# Mutating a nanobody against a Lysobacter cyclase

The target is a cyclase from Lysobacter sp., or possibly one domain of it: MHNEYIQVRYRVRDYARWRAVFDDDTVHQRKADVFVRHVLHDEKDPNQITLIAQIKNRAGPVSLSRRKNLDELIEKAGVLRDTVRYRWLGER

The starting binder is a 118-residue nanobody (VHH): QVQLQESGGGLVQAGGSLRLSCAASGSFSNIMGIGWYRQAPGKEREFVAAILTDGSTDYADSVKGRFTISRDNAKNTVYLQMNSLKPEDTAVYYCAVERLGRSRLDYWGQGTQVTVSS

Backbone model:
């Protein structure tokens, strides 16, 4: 048995604004079995975010993207949609 | 980006089967998969099934055991096999990309009508 992870990267307009929205969303993430372990930003660009989250299954993080209020959350947090990238990661 | 074309809809009696196809073209980079959604008259569009790029699948509870999503990578086509159809499955069915941060304006097909008569 091995842990599964997702790396999510994106750019935000303002880190502090993004962080407040992100922290408020933690309960919904946990309900989808998404457990953020690291919140990182690029050393030279604090608005370039990298998240490492442990997941129970790959459907969990995808299901969060189906939420009805997603457009509202993205706009409130200031995430630049065209910059969102992901990568499935495993532990060896 | 990705362009999607649905086909395979039609009229079928309750208990019958249909197979929907979603032909995809363009770039698949940065998408997580392809999903099927449906919208009945006067109702909100709802999730039906998805197949992710690694082949894993997800289903709405209302269709588990009756619908099967699959993919043919050689043809860039995703299929939705619908068995044991019920009148409440009547809707326009759409395929769409699955990705994080999905917009309502994201890549959707034109839709294909499925009508299940009692």
């Amino acid at each position: 048995m091995h842990n599964e992870y997702i790396q999510v990267r994106y750019r935000v307009r303002d880190y502090a604004r993004w962080r407040a929205v992100f922290d408020d969303d933690t309960v919904h993430q946990r309900k989808a079995d998404v457990f953020v372990r690291h919140v990182l930003h690029d050393e030279k660009d604090p608005n370039q975010i990298t998240l490492i989250a442990q997941i129970k299954n790959r459907a969990g993080p995808v299901s969060l993207s189906r939420r009805k209020n997603l457009d509202e959350l993205i706009e409130k947090a200031g995430v630049l949609r065209d910059t969102v990238r992901y990568r499935w990661l495993g532990e060896r | 980006q990705v362009q999607l074309q649905e086909s395979g809809g039609g009229l079928v009696q309750a208990g019958g089967s249909l197979r929907l196809s979603c032909a995809a073209s363009g770039s698949f980079s940065n998408i997580m998969g392809i999903g099927w959604y449906r919208q009945a008259p006067g109702k909100e569009r709802e999730f039906v099934a998805a197949i992710l790029t690694d082949g894993s699948t997800d289903y709405a509870d209302s269709v588990k055991g009756r619908f099967t999503i699959s993919r043919d990578n050689a043809k860039n086509t995703v299929y939705l096999q619908m068995n044991s159809l019920k009148p409440e499955d009547t809707a326009v069915y759409y395929c769409a990309v699955e990705r994080l941060g999905r917009s309502r304006l994201d890549y959707w097909g034109q839709g294909t009508q499925v009508t299940v008569s009692s």

The site combines a helical stretch of the target, including R58, V62 and R66, with strand residues such as Y86 and W88. Initially, the binder's M32 lies against target V62, Y86 and W88, its D54 pairs with target R58, and its D58 and E98 both pair with target R66. Numbering is sequential along each chain and follows no antibody scheme.

All structures and outcomes here come from computational prediction, so real binding may differ. Each mutant is built on, and compared with, the best design so far: the incumbent.

## I31Y+A50E

Predicted binding is essentially unchanged. In CDR2, E50 turns a marginal contact with target R66 into a salt bridge, while in CDR1, Y31 only grazes target Y86, losing the backbone hydrogen bond that I31 makes. The binder also shifts, giving up its E44 salt bridge to target K68. Gains and losses may cancel, and the starting design stays.

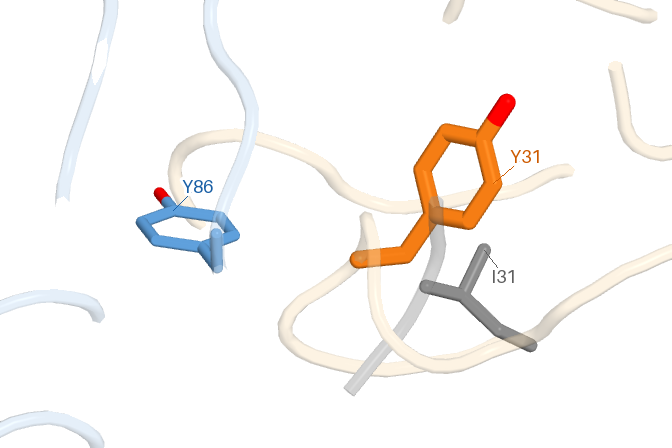
I31Y near target Y86, with the old side chain gray, the new one orange and target residues blue. In every panel, a dashed line is a polar contact in that particular model; only those that persist from model to model count as bonds in the text.

## M32L+G101W

This mutant outperforms the incumbent in silico and replaces it. L32 keeps methionine's contacts with target V62, Y86 and W88. In CDR3, where glycine offers only a backbone hydrogen bond to target R81, W101 lays a large ring against target I74 and V84. In CDR2, T53 and D54 gain hydrogen bonds to target R58 as the D54 salt bridge goes. Extra hydrophobic burial is a plausible cause, but neither mutation is tested alone.

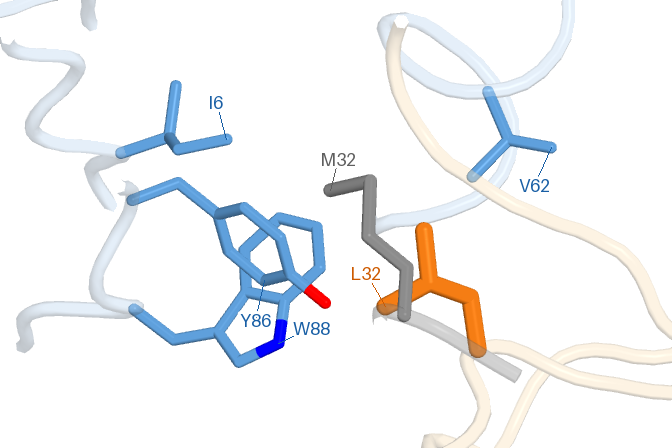
M32L with target I6, V62, Y86 and W88.

## L32V

Predicted affinity increases, and V32 is carried forward. Valine touches the same target residues as leucine: V62, Y86 and W88. The gains appear at binder W101, which reaches target V8 and forms backbone hydrogen bonds to S65 and R81. A shorter side chain at 32 may let CDR3 settle more closely.

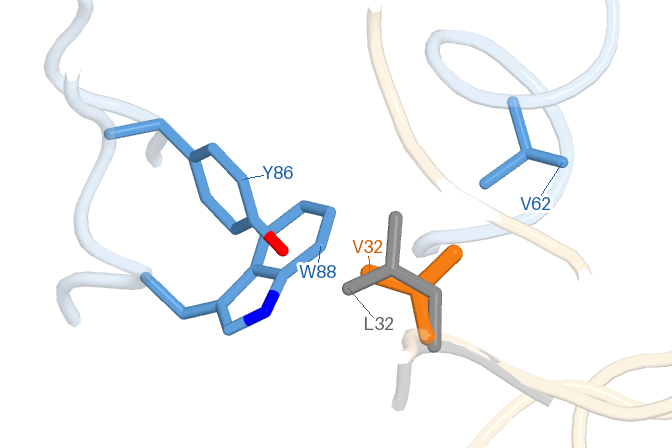
L32V beside target V62, Y86 and W88.

## D58F

Predicted binding is sharply reduced, so the incumbent stays. The binder's D58, in CDR2, forms a salt bridge with target R66, which phenylalanine cannot do. The mutant has no reliable placement on the target, leaving lost charge pairing and added bulk as suspects.

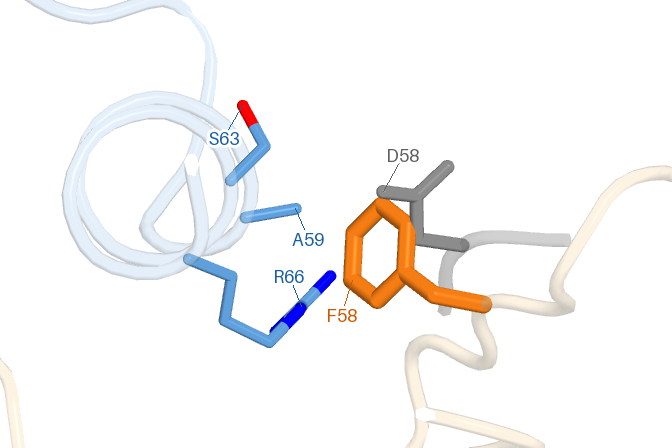
D58F with target A59, S63 and R66.

## D54R

The mutant underperforms badly in silico and is dropped. Binder D54 rests against target R58 and hydrogen-bonds to its backbone. Arginine finds a salt bridge with target E4, but loses that hydrogen bond and puts a positive charge beside R58. The binder's T53 and S56 lose their hydrogen bonds too, suggesting that one new ion pair cannot pay for a disturbed CDR2 network.

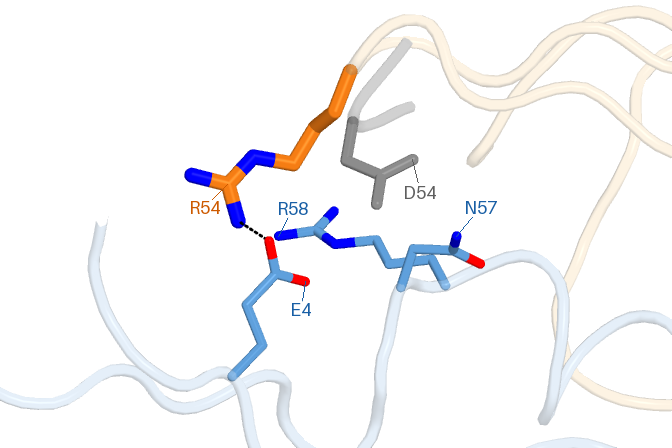
D54R among target E4, N57 and R58.

## W101I

Predicted affinity holds about level, and the incumbent keeps W101. Tryptophan touches target V8, Y10, I74 and V84, with backbone hydrogen bonds to S65 and R81. Isoleucine touches just V84 and Y86, while binder R99 picks up a backbone bond to target S65. Evidently a smaller hydrophobe can serve here, despite the narrower footprint.

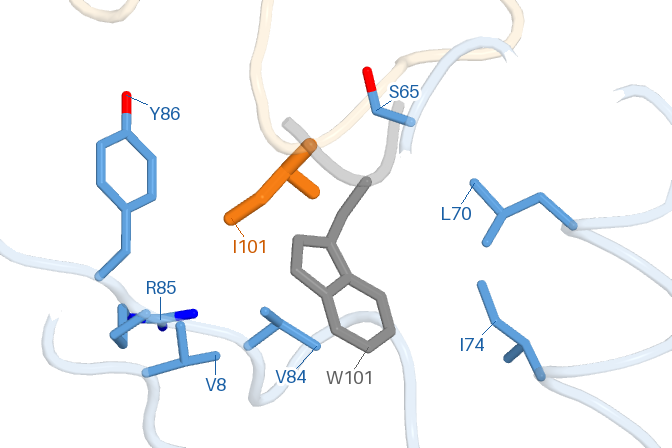
W101I with target V8, S65, L70, I74, V84, R85 and Y86.

## N30S+D58F

Predicted affinity falls steeply, and neither mutation is kept. In the incumbent, CDR1's N30 makes a backbone hydrogen bond to target Y86 and D58 pairs with target R66; the mutant yields no trustworthy complex. D58F does similar damage alone, so all we learn about N30S is that it does not rescue it.

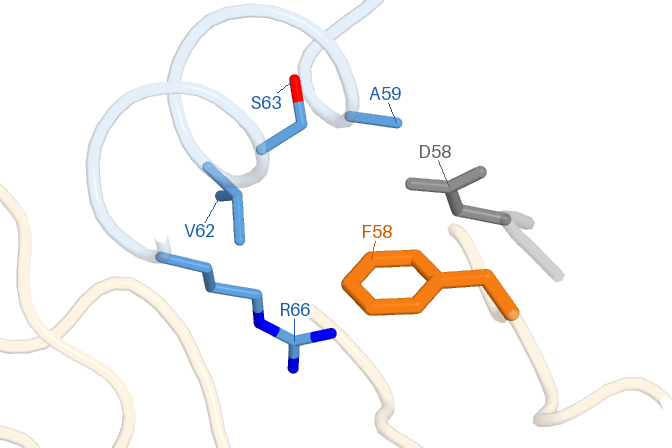
D58F near target A59, V62, S63 and R66.

## D54Y+L100T

This pair falls far behind the incumbent in silico and is discarded. Tyrosine replaces the aspartate bonded to the backbone of target R58. Threonine replaces a CDR3 leucine nestled among target P61, V62, Y86 and W88, offering that greasy patch less hydrocarbon. Either could hurt, and with no dependable docking geometry the blame cannot be divided.

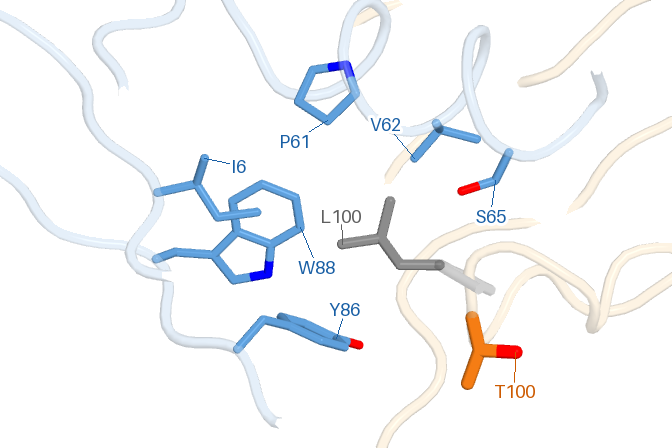
L100T, with the mutant overlaid on the earlier design's pose, beside target I6, P61, V62, S65, Y86 and W88.

## D54Q

Predicted binding is again greatly reduced, and D54 stays. Glutamine still leans on target R58, but the hydrogen bond to its backbone is gone, as is the bond from binder T53. Since a neutral residue suffers too, charge repulsion is unlikely to be the whole explanation for D54R. The position seems to suit aspartate's short, negatively charged side chain.

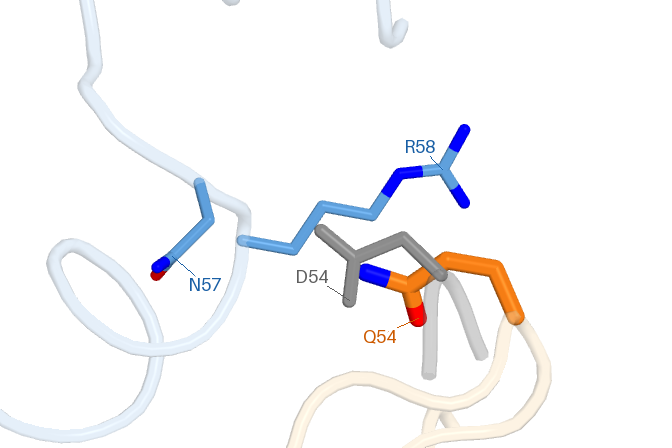
D54Q next to target N57 and R58.

## D54P+D58T

Predicted affinity decreases sharply, leaving the incumbent in place. Both CDR2 aspartates go, one bonded to target R58 and the other paired with target R66, and proline also constrains the loop. No convincing binding mode emerges, so the individual effects are unknown.

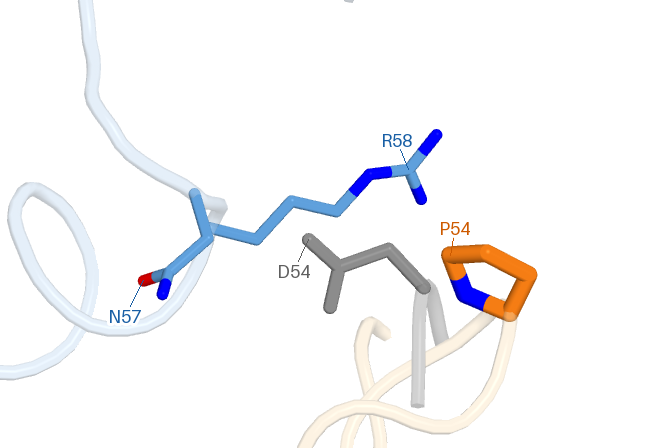
D54P next to target N57 and R58.

## S56E

The mutant underperforms in silico and is set aside. Binder S56 touches target N57 and hydrogen-bonds to the backbone of A59. Glutamate bonds to the backbone of target R58 instead and sits near the like-charged E4. Binder D54 swaps its own backbone bond for a salt bridge with R58, and T53 loses its bond. Repulsion and a rearranged loop probably both contribute.

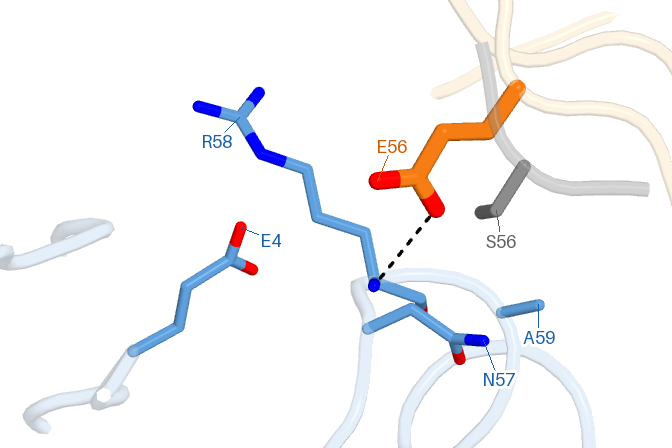
S56E with target E4, N57, R58 and A59.

## E98L

Predicted binding drops heavily, so E98 is retained. This CDR3 glutamate touches target V62 and forms a salt bridge with R66. Leucine could suit the valine but cannot pair with the arginine, and the mutant cannot be placed with any certainty. R66 appears to need this acidic partner as well as binder D58.

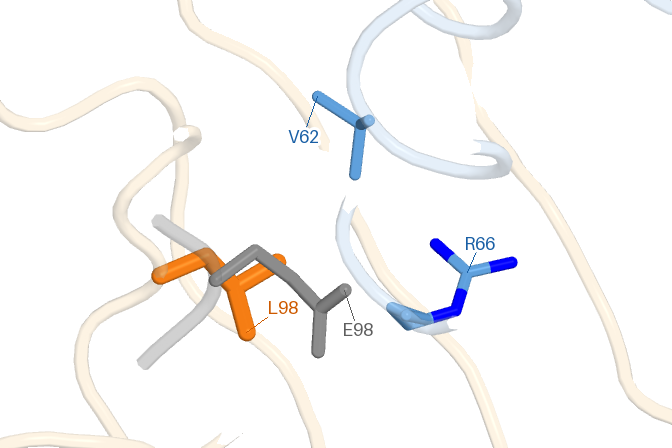
E98L with target V62 and R66.

## R104A

Predicted binding is about the same, and the incumbent stands. CDR3's R104 starts out salt-bridged to target D71 but by now only brushes it, and alanine makes no lasting contact. Binder W101 loses some contacts and R99 gains a backbone bond to target S65, with little net effect.

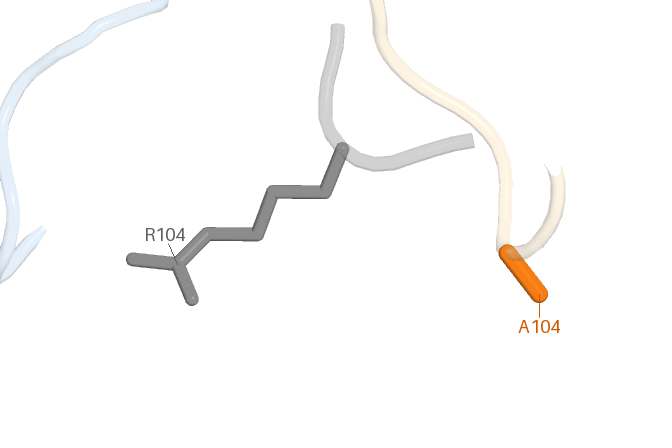
R104A, with the old binder overlaid on the new pose and no target residue near enough to draw.

## R104S

This mutant ties with the incumbent in silico and is not adopted. Serine also lacks a stable partner where arginine skims target D71, and binder W101 loses its backbone bond to target R81. The arginine's charge looks dispensable.

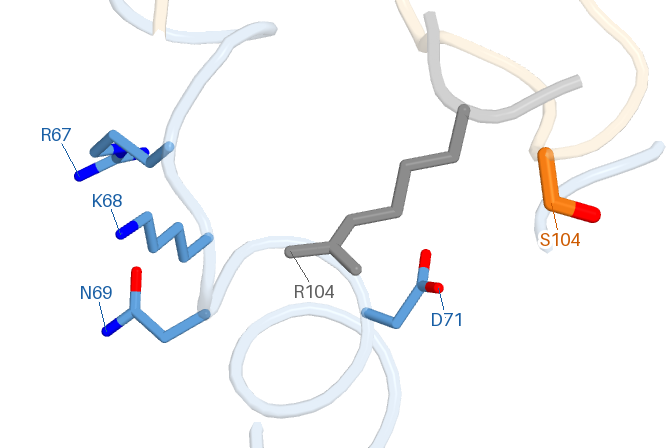
R104S with target R67, K68, N69 and D71.

## W101M+R104W

Predicted affinity decreases by a wide margin, and the pair is rejected. M101 keeps much of tryptophan's footprint, touching target Y10, I74 and V84 and adding V79, while W104 finds no consistent partner. Farther away, binder T53 and D54 lose their hydrogen bonds to target R58. The local contacts do not explain so large a drop, and tolerance of other residues at these positions evidently does not extend to this combination.

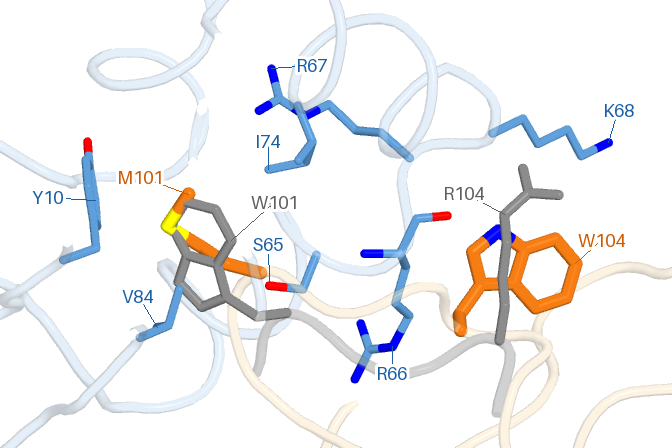
W101M+R104W with target Y10, S65, R66, R67, K68, I74 and V84.

## V32D

Predicted binding is improved, making this the new incumbent. Aspartate gives up valine's contact with target V62 but stays against Y86 and W88 and now hydrogen-bonds to both. Those aromatic side chains carry a hydroxyl and an indole NH, which likely explains why a carboxylate fits in apparently greasy surroundings. CDR3 adjusts too: L100 reaches target I6, and W101 trades target V8 and Y10 for R81 and Y86.

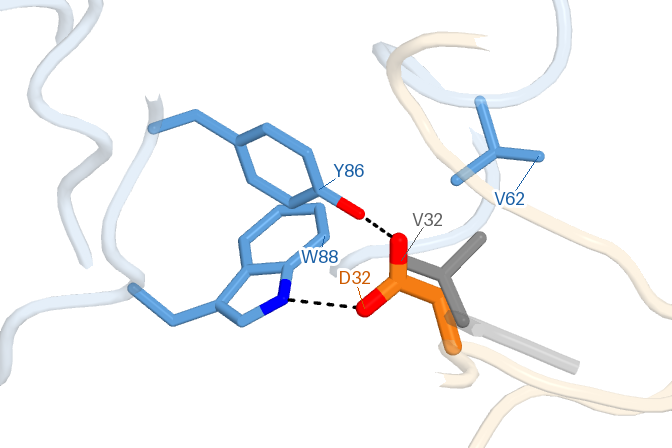
V32D beside target V62, Y86 and W88.

## D58L

Predicted affinity decreases, and D58 is kept. Leucine makes contact with target V62 and S63 but forfeits the salt bridge to R66. As with phenylalanine, a hydrophobe seems a poor substitute for the charge, although the penalty is milder on this incumbent.

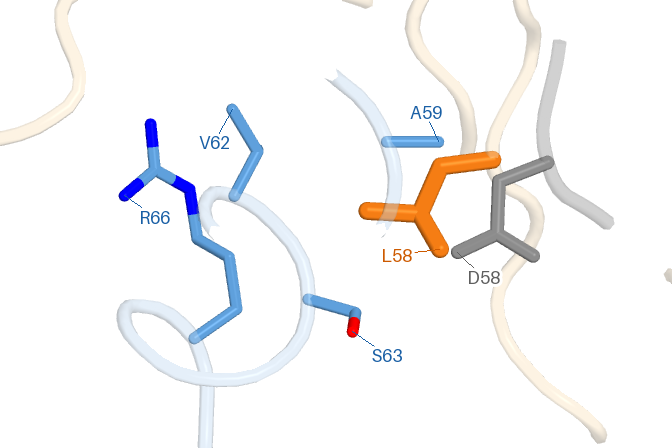
D58L with target A59, V62, S63 and R66.

## The final design and what the target favors

The best design overall is the V32D mutant, which differs from the start by M32D+G101W. It far outperforms the start in silico and has a confidently predicted interface.

Its sequence is: QVQLQESGGGLVQAGGSLRLSCAASGSFSNIDGIGWYRQAPGKEREFVAAILTDGSTDYADSVKGRFTISRDNAKNTVYLQMNSLKPEDTAVYYCAVERLWRSRLDYWGQGTQVTVSS

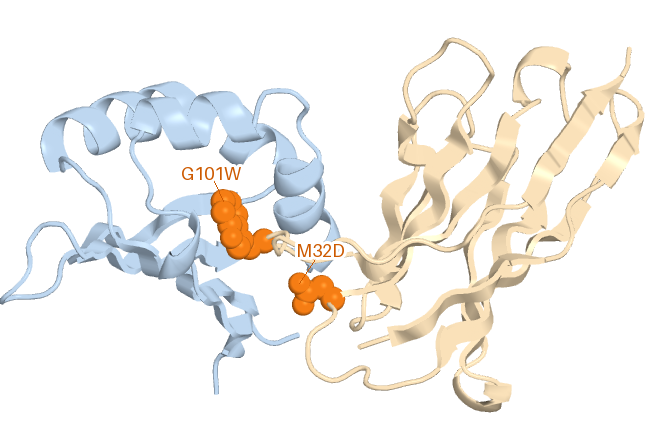
The final complex, with the target pale blue, the binder pale orange and side chains that differ from the start as orange spheres.

The predictions favor acidic residues at binder 58 and 98, both facing target R66, which framework Y37 and F47 also contact. At binder 54 they favor aspartate, with T53 and S56 helping to hydrogen-bond CDR2 to target R58 and A59.

Against target Y86 and W88, they favor a short side chain at binder 32, best of all an aspartate that hydrogen-bonds to both. Binder L100 covers the neighboring hydrophobic patch, though it is never mutated alone. At binder 101, tryptophan and isoleucine do about equally well near target V84, while 104 accepts alanine or serine.

The changes to avoid, by these predictions, are hydrophobes in place of the acids facing R66, longer side chains at binder 54 or 56, and the W101M+R104W combination. A new salt bridge or hydrophobic contact is no guarantee of better modelled binding when it displaces an established polar interaction.